Engineer: The target is GTP cyclohydrolase I from Lactobacillaceae, possibly just one domain of it: MFQAGYGRYATYGVIAVLPGEIIDSIWHIIDRNLQGVVPLQNMLNFNLGEKEGKLTITFTEADNAAIKITFDLPYSWNEEFPKEVLAYDDGRSQTILLPSEAS

The starting binder is a nanobody, numbered sequentially along its chain: EVQLVESGGGLVQTGGSLRLSCTASGSISDFIFMGWYRQVPGTQYELVAGINSEGSTYYEDSVKGRFTISRDNAKNTLYLQMNSLKPEDTGMYYCAGLLSRAGDVSWGQGTQVTVSS

Here is the predicted structure of the unmutated complex.
């Protein structure tokens, strides 16, 4: 799941609330830090948080507490950022979306 | 760059035990996630057991109750205790860790485990 070379998108809902460089960082985490390190399902969870005024992104996987990995990013925290985004791979394209958009 | 070196592999009979070690050239406490991986030739790597920086552990279903991952920060070593070994556990076992500062994954060179029937 989430192999490079497929079409990658973000929903209008995500683009409205996250800068492009943060969206790009999520794809970088998938490609460089998660692929081949942990099993990836077709829906990934990313929780956005703050540490000392800077953005953190926590990858979690349901049913497995040890697969909880927090990345420190160099971007300032903004209270308007969503608390969670998802990445979905339907086998043809890969999309970053809000939880409200997944149903 | 942190170097990881695995040891402890070998040939063992079904039902036997092995303990794998993975020694780091730097501080093991800098890893936000570490794992043991295995590969049968011609297949993808499979995460067998993992441990995060808080000490929470993950096990692949086929090894639960037989394998135990642990780490010793004083010795800079990650361990995998493998009990009740089966022929299907045969493979090359790799240690890997995700560094908080580097953002990339460090991989060892592997140690062979062969379980005879």
């Amino acid at each position: 799941m989430f192999q490079a070379g497929y079409g990658r998108y973000a929903t209008y809902g995500v683009i409205a609330v996250l800068p492009g460089e943060i969206i790009d960082s999520i794809w970088h985490i998938i490609d460089r830090n998660l692929q081949g390190v942990v099993p990836l399902q077709n829906m990934l969870n990313f929780n956005l948080g703050e540490k000392e005024g800077k953005l953190t992104i926590t990858f979690t996987e349901a049913d497995n507490a040890a697969i909880k990995i927090t990345f420190d990013l160099p971007y300032s925290w903004n209270e308007e950022f969503p608390k969670e985004v998802l990445a979905y791979d339907d086998g043809r394209s890969q999309t970053i979306l809000l939880p409200s958009e997944a149903s | 760059e942190v170097q990881l070196v695995e040891s402890g592999g070998g040939l063992v009979q079904t039902g036997g035990s092995l303990r794998l070690s993975c020694t780091a050239s730097g501080s093991i406490s800098d890893f936000i996630f570490m794992g043991w991986y295995r590969q049968v030739p011609g297949t993808q790597y499979e995460l067998v057991a993992g441990i995060n920086s808080e000490g929470s552990t993950y096990y692949e279903d086929s090894v639960k109750g037989r394998f135990t991952i642990s780490r010793d920060n004083a010795k800079n070593t990650l361990y995998l205790q493998m009990n009740s070994l089966k022929p299907e556990d045969t493979g090359m076992y790799y240690c890997a860790g995700l560094l908080s500062r580097a953002g990339d994954v460090s991989w060892g060179q592997g140690t062979q485990v062969t379980v005879s029937s």

Analyst: Every structure and binding outcome here is predicted, not measured.

Engineer: The first trial is Y58S in CDR2, where the binder's Tyr58 rests against the target's Asn64 and Ile67. Does it improve binding over the starting template?

Analyst: No, predicted binding is on a par, so the template stays. Ser58 hydrogen-bonds to Asn64, and the binder's Phe33 picks up the target's Ala66 and Ile67, while its Ser56 leaves Ala66. The gains and losses may cancel.

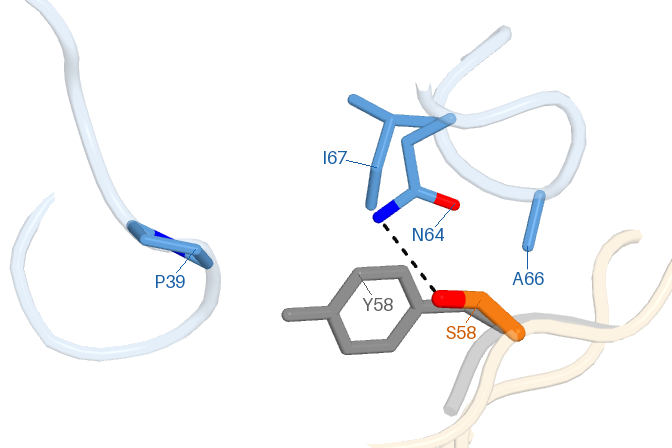
Y58S beside the target's Pro39, Asn64, Ala66 and Ile67, with the old side chain gray, the new one orange and target residues blue. Dashes in these pictures mark polar contacts in a single prediction; only those that persist from model to model count as bonds in the text.

Engineer: The binder's Gly50, in CDR2, has no steady target contact. How would you describe the impact of G50E?

Analyst: Strongly negative, most likely, and no reliable pose emerges. Glutamate probably forces bulk and charge into a tight space by the target's nonpolar Val37, Val38 and Ile67. Gly50 stays.

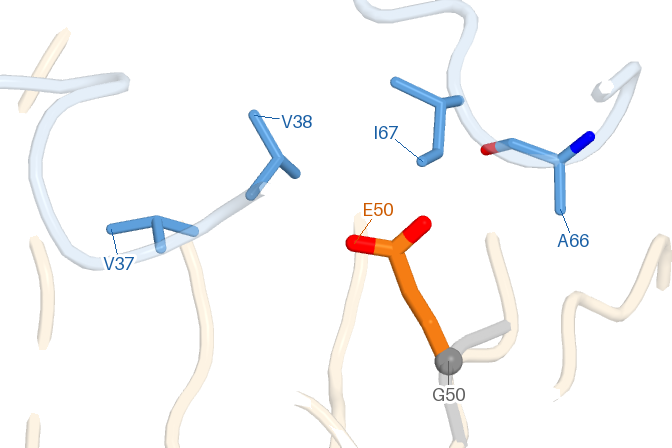
G50E laid onto the template's pose, near the target's Val37, Val38, Ala66 and Ile67.

Engineer: Take I32L in CDR1 with L98I in CDR3. Both original residues touch the target's Ile69 and Phe71, and Leu98 also meets its Asn33. Does this variant bind more tightly?

Analyst: Yes, it is predicted to, and it becomes the template. Leu32 keeps the same partners, while Ile98 lies against the target's Asn33 and Val37. Its branching may fit this surface better, but neither replacement can take the credit alone.

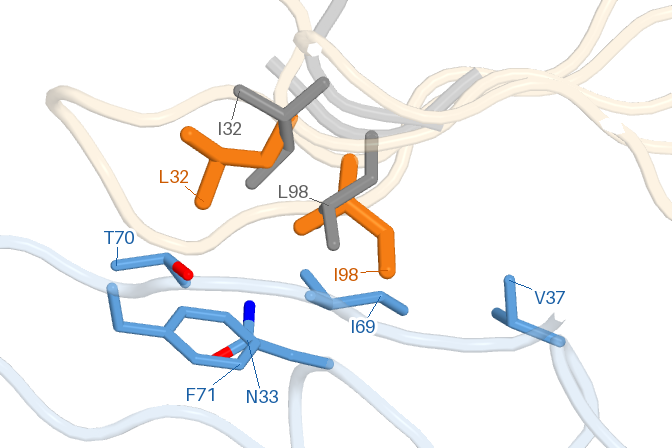
I32L and L98I with the target's Asn33, Val37, Ile69, Thr70 and Phe71.

Engineer: The binder's Leu32 contacts the target's Ile69 and Phe71, and Glu54 in CDR2 forms a salt bridge with the target's Lys68. Do L32N and E54W together improve binding?

Analyst: No, predicted binding declines sharply, and both are dropped. Asn32 hydrogen-bonds to the backbone of the target's Thr70, and Trp54 leans on Lys68. Losing the charge pair, the nonpolar packing or both could be responsible.

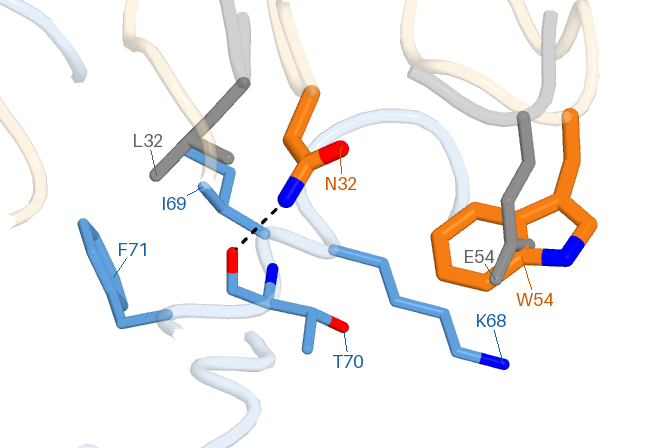
L32N and E54W with the target's Lys68, Ile69, Thr70 and Phe71.

Engineer: What is the impact of R101S? The binder's Arg101, in CDR3, has no consistent partner on the target.

Analyst: Positive, most likely, so it joins the template. Ser101 has no steady partner either, though the binder's framework Leu47 gains contact with the target's Val38. The contacts offer no clear explanation.

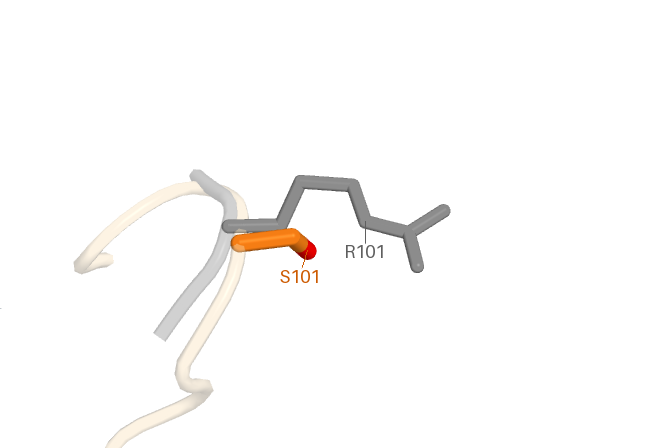
R101S, with no target residue close enough to be drawn.

Engineer: In this template, the binder's Ile98 sits against the target's Asn33, Val37 and Phe71. Does I98A bind more tightly?

Analyst: No, predicted binding is far weaker, with no dependable pose. Alanine's lone methyl group probably leaves a hollow in the middle of the nonpolar interface. Ile98 stays.

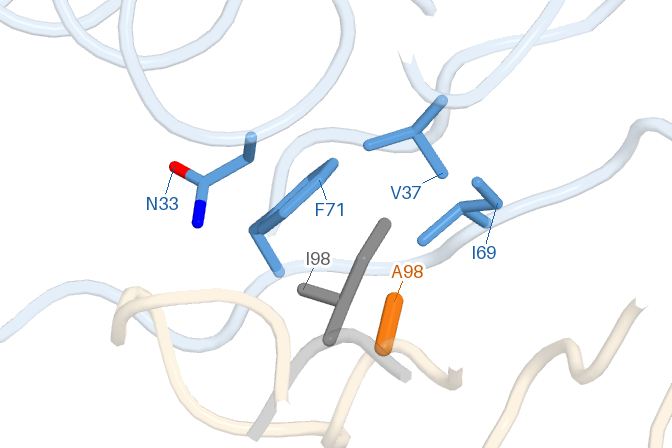
I98A with the target's Asn33, Val37, Ile69 and Phe71.

Engineer: E54D shortens the binder's acid that pairs with the target's Lys68. Does binding improve?

Analyst: Yes, in the prediction it does, and Asp54 is carried forward. The salt bridge survives, the binder's Asn52 now packs against Lys68, and its Phe33 reaches the target's Ile67, although Leu47 loses Val38. The shorter acid may let CDR2 settle closer.

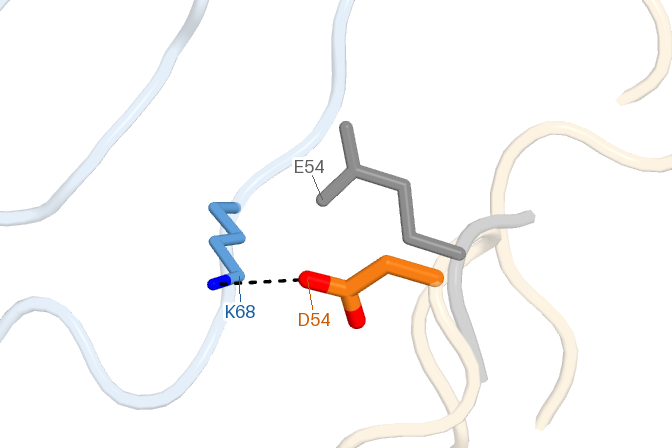
E54D with the target's Lys68.

Engineer: What about F33I with D104K? The binder's Phe33, in CDR1, covers the target's Val38, Ile67 and Ile69, while Asp104, in CDR3, only grazes the target's Asn33.

Analyst: The effect is most likely very negative, with no credible pose, so neither is kept. Isoleucine may not span the patch the ring covers, and lysine may be repelled by the target's nearby Arg32. Either could dominate.

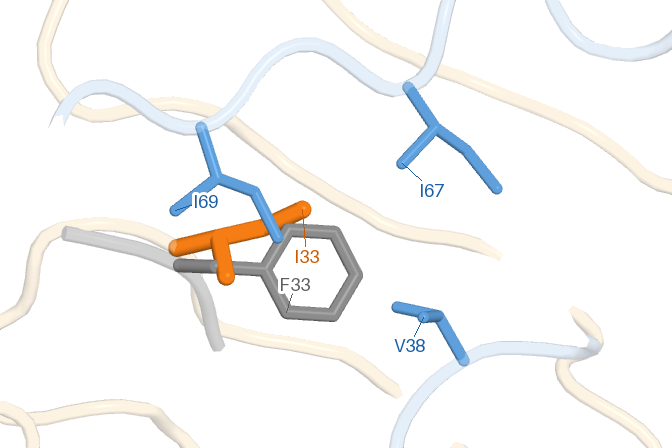
F33I with the target's Val38, Ile67 and Ile69.

Engineer: Consider L32A with S100R. The binder's Leu32 touches the target's Ile69 and Phe71, and Ser100, in CDR3, has no steady contact. Is binding tighter?

Analyst: Yes, it is modelled as tighter, and both enter the template. Ala32 only brushes the target. Arg100 forms a salt bridge and a backbone-to-backbone hydrogen bond with the target's Asp72, despite the like charge of its Lys51 nearby. The binder's Ile98 gains Phe71, and its Ala102 backbone bonds to the target's Asn33. CDR3 seems better seated, though either replacement could be the cause.

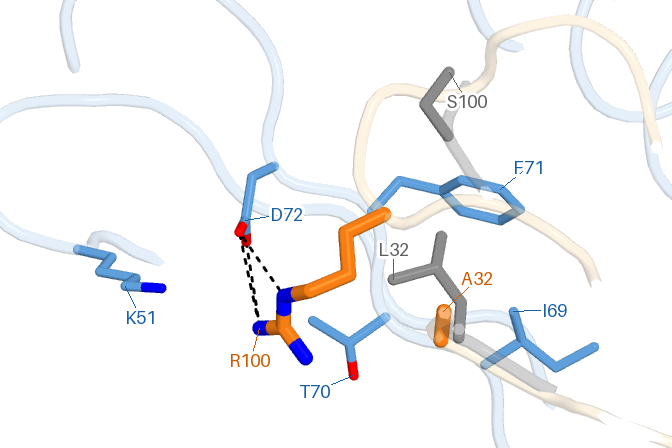
L32A and S100R with the target's Lys51, Ile69, Thr70, Phe71 and Asp72.

Engineer: The binder's Asp104 now makes a salt bridge with the target's Arg32. Does D104Q improve on this template?

Analyst: No, computed binding declines, so Asp104 stays. Gln104 hardly touches the target's Asn33, and the binder's Ala102 loses both Asn33 and Phe71. The charge pair probably helps hold this end of CDR3 down.

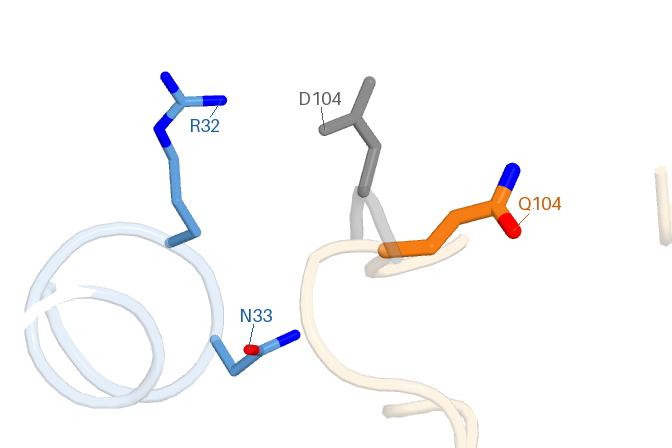
D104Q with the target's Arg32 and Asn33.

Engineer: The binder's Ile98 contacts the target's Asn33, Val37, Ile69 and Phe71. Its Ala102 touches Phe71 and bonds to Asn33 through the backbone. What is the impact of I98L with A102G?

Analyst: Negative, most likely, and the template stands. Leu98 misses Val37, Gly102 only skims its former partners, and the binder's Val105 loses Asn33. Poorer packing, a floppier loop or both may be to blame.

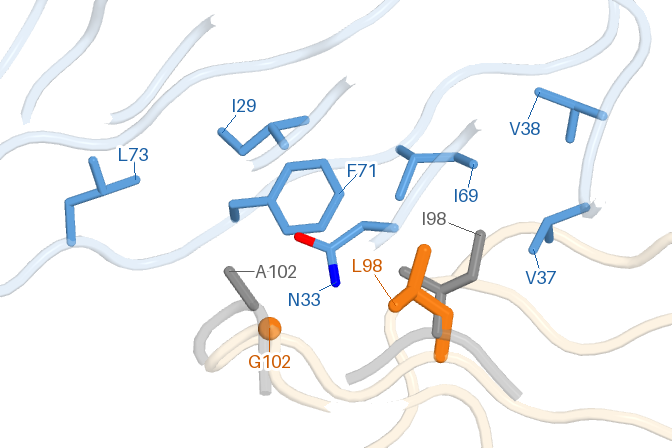
I98L and A102G with the target's Ile29, Asn33, Val37, Val38, Ile69, Phe71 and Leu73.

Engineer: The binder's Ser101 just brushes the target's Asp72. Does restoring arginine with S101R tighten binding?

Analyst: No, predicted binding is weaker, and serine stays. Arg101 forms no salt bridge with Asp72, and the binder's Ala102 loses its hold on the target's Asn33 and Phe71. Serine wins in both directions of this swap, perhaps through its effect on loop shape.

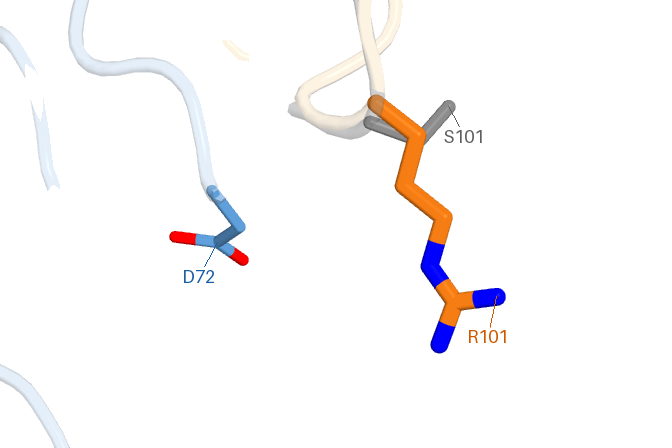
S101R with the target's Asp72.

Engineer: Do Y58G and A102Y together improve binding? The binder's Tyr58 lies on the target's Asn64, Ala66 and Ile67, and Ala102 meets its Asn33 and Phe71.

Analyst: No, binding is expected to decline, so both are discarded. Tyr102 keeps the Asn33 bond and spreads over the target's His28, Ile29, Phe71, Leu73 and Pro74. But Gly58 scarcely reaches Ala66, and the binder's Phe33 loses Ile67. Those losses may outweigh the gain, or the new ring may itself fit poorly.

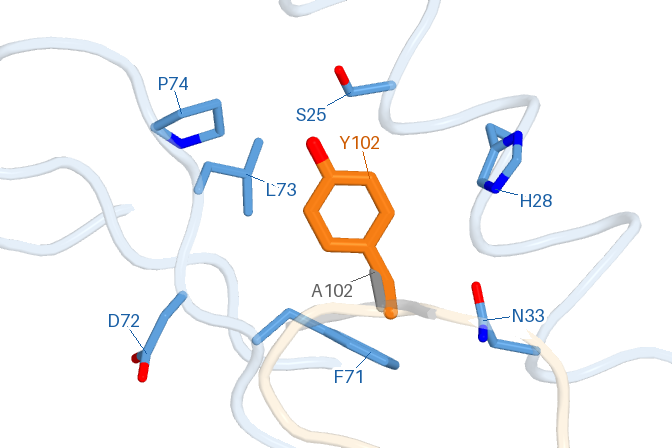
A102Y with the target's Ser25, His28, Asn33, Phe71, Asp72, Leu73 and Pro74.

Engineer: How would you describe R100L with S101I? The binder's Arg100 holds the target's Asp72 by both side chain and backbone, and Ser101 grazes that same residue.

Analyst: Strongly negative, most likely, and neither is adopted. Leu100 retains only the backbone bond, Ile101 gains nothing, and the binder's Ala102 comes away from the target's Asn33 and Phe71. Two adjacent branched, greasy side chains may distort the loop.

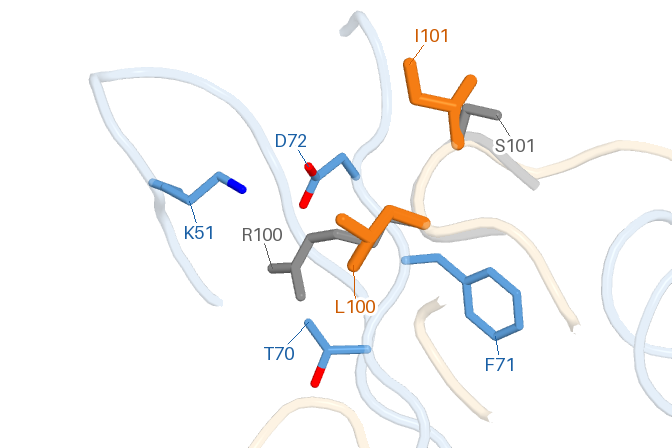
R100L and S101I with the target's Lys51, Thr70, Phe71 and Asp72.

Engineer: R100M alone replaces the binder's arginine, which pairs with the target's Asp72 and lies near its Lys51. Does it bind more tightly?

Analyst: No, predicted binding is essentially unchanged, and Arg100 remains. Met100 keeps only the backbone bond to Asp72. The salt bridge therefore seems dispensable, perhaps because repulsion from Lys51 offsets it, and its loss alone is unlikely to explain the previous trial.

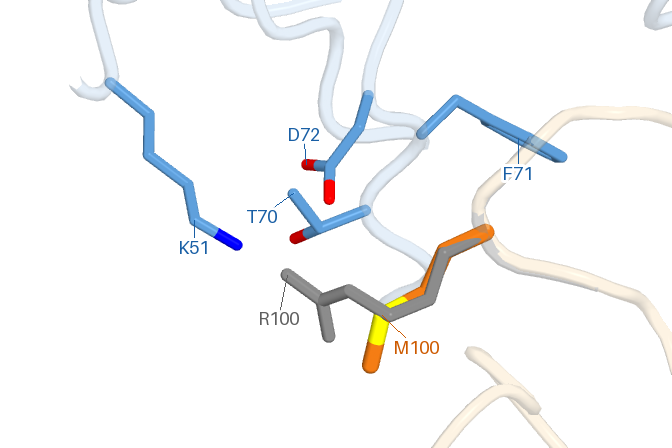
R100M with the target's Lys51, Thr70, Phe71 and Asp72.

Engineer: The binder's Asn52, in CDR2, hydrogen-bonds to the backbone of the target's Ala66 and Lys68 and packs against Lys68. Does N52L improve binding?

Analyst: No, modelled binding declines, so Asn52 stays. Leu52 touches the target's Ile67 and Lys68, but its side chain cannot hydrogen-bond. The binder's Asp54 also loses its salt bridge, and Tyr58 leaves Ala66, suggesting that the asparagine positions the whole loop.

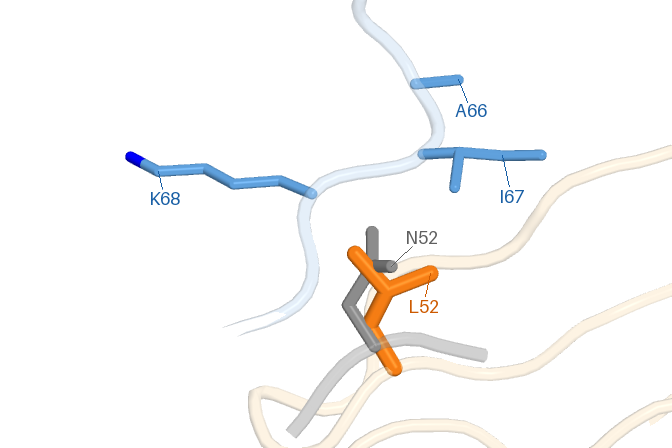
N52L with the target's Ala66, Ile67 and Lys68.

Engineer: Which design is best overall?

Analyst: The template carrying I32A, E54D, L98I, S100R and R101S, which has a confident pose and is predicted to bind far better than the start: EVQLVESGGGLVQTGGSLRLSCTASGSISDFAFMGWYRQVPGTQYELVAGINSDGSTYYEDSVKGRFTISRDNAKNTLYLQMNSLKPEDTGMYYCAGILRSAGDVSWGQGTQVTVSS

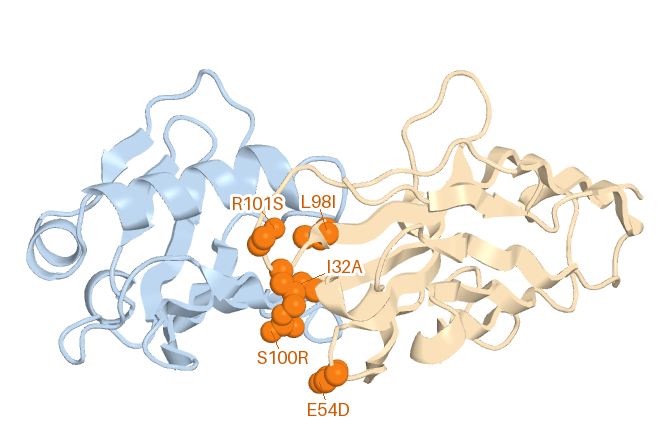
The final complex, with the target pale blue, the binder pale orange and side chains that differ from the start as orange spheres.

Engineer: What does this target want from a binder?

Analyst: The predictions favor nonpolar cover for the target's Val37, Val38, Ile67, Ile69 and Phe71, supplied by the binder's Phe33 and Ile98, with Tyr37, Leu47 and Val105 alongside. Around that core, they favor binder Asp54 facing target Lys68, binder Asp104 facing target Arg32, and an amide at binder position 52 for the target's backbone. In the favored CDR3, Ala102 and Gly103 offer their backbone to the target's Asn33, with serine at 101.

Some binder positions look more forgiving: 100 takes arginine or methionine, 58 takes tyrosine or serine in the starting design, and 32 can be small, at least alongside Arg100. The predictions argue against glutamate at 50, leucine at 52, alanine at 98, arginine at 101, glutamine at 104, and leucine and isoleucine together at 100 and 101.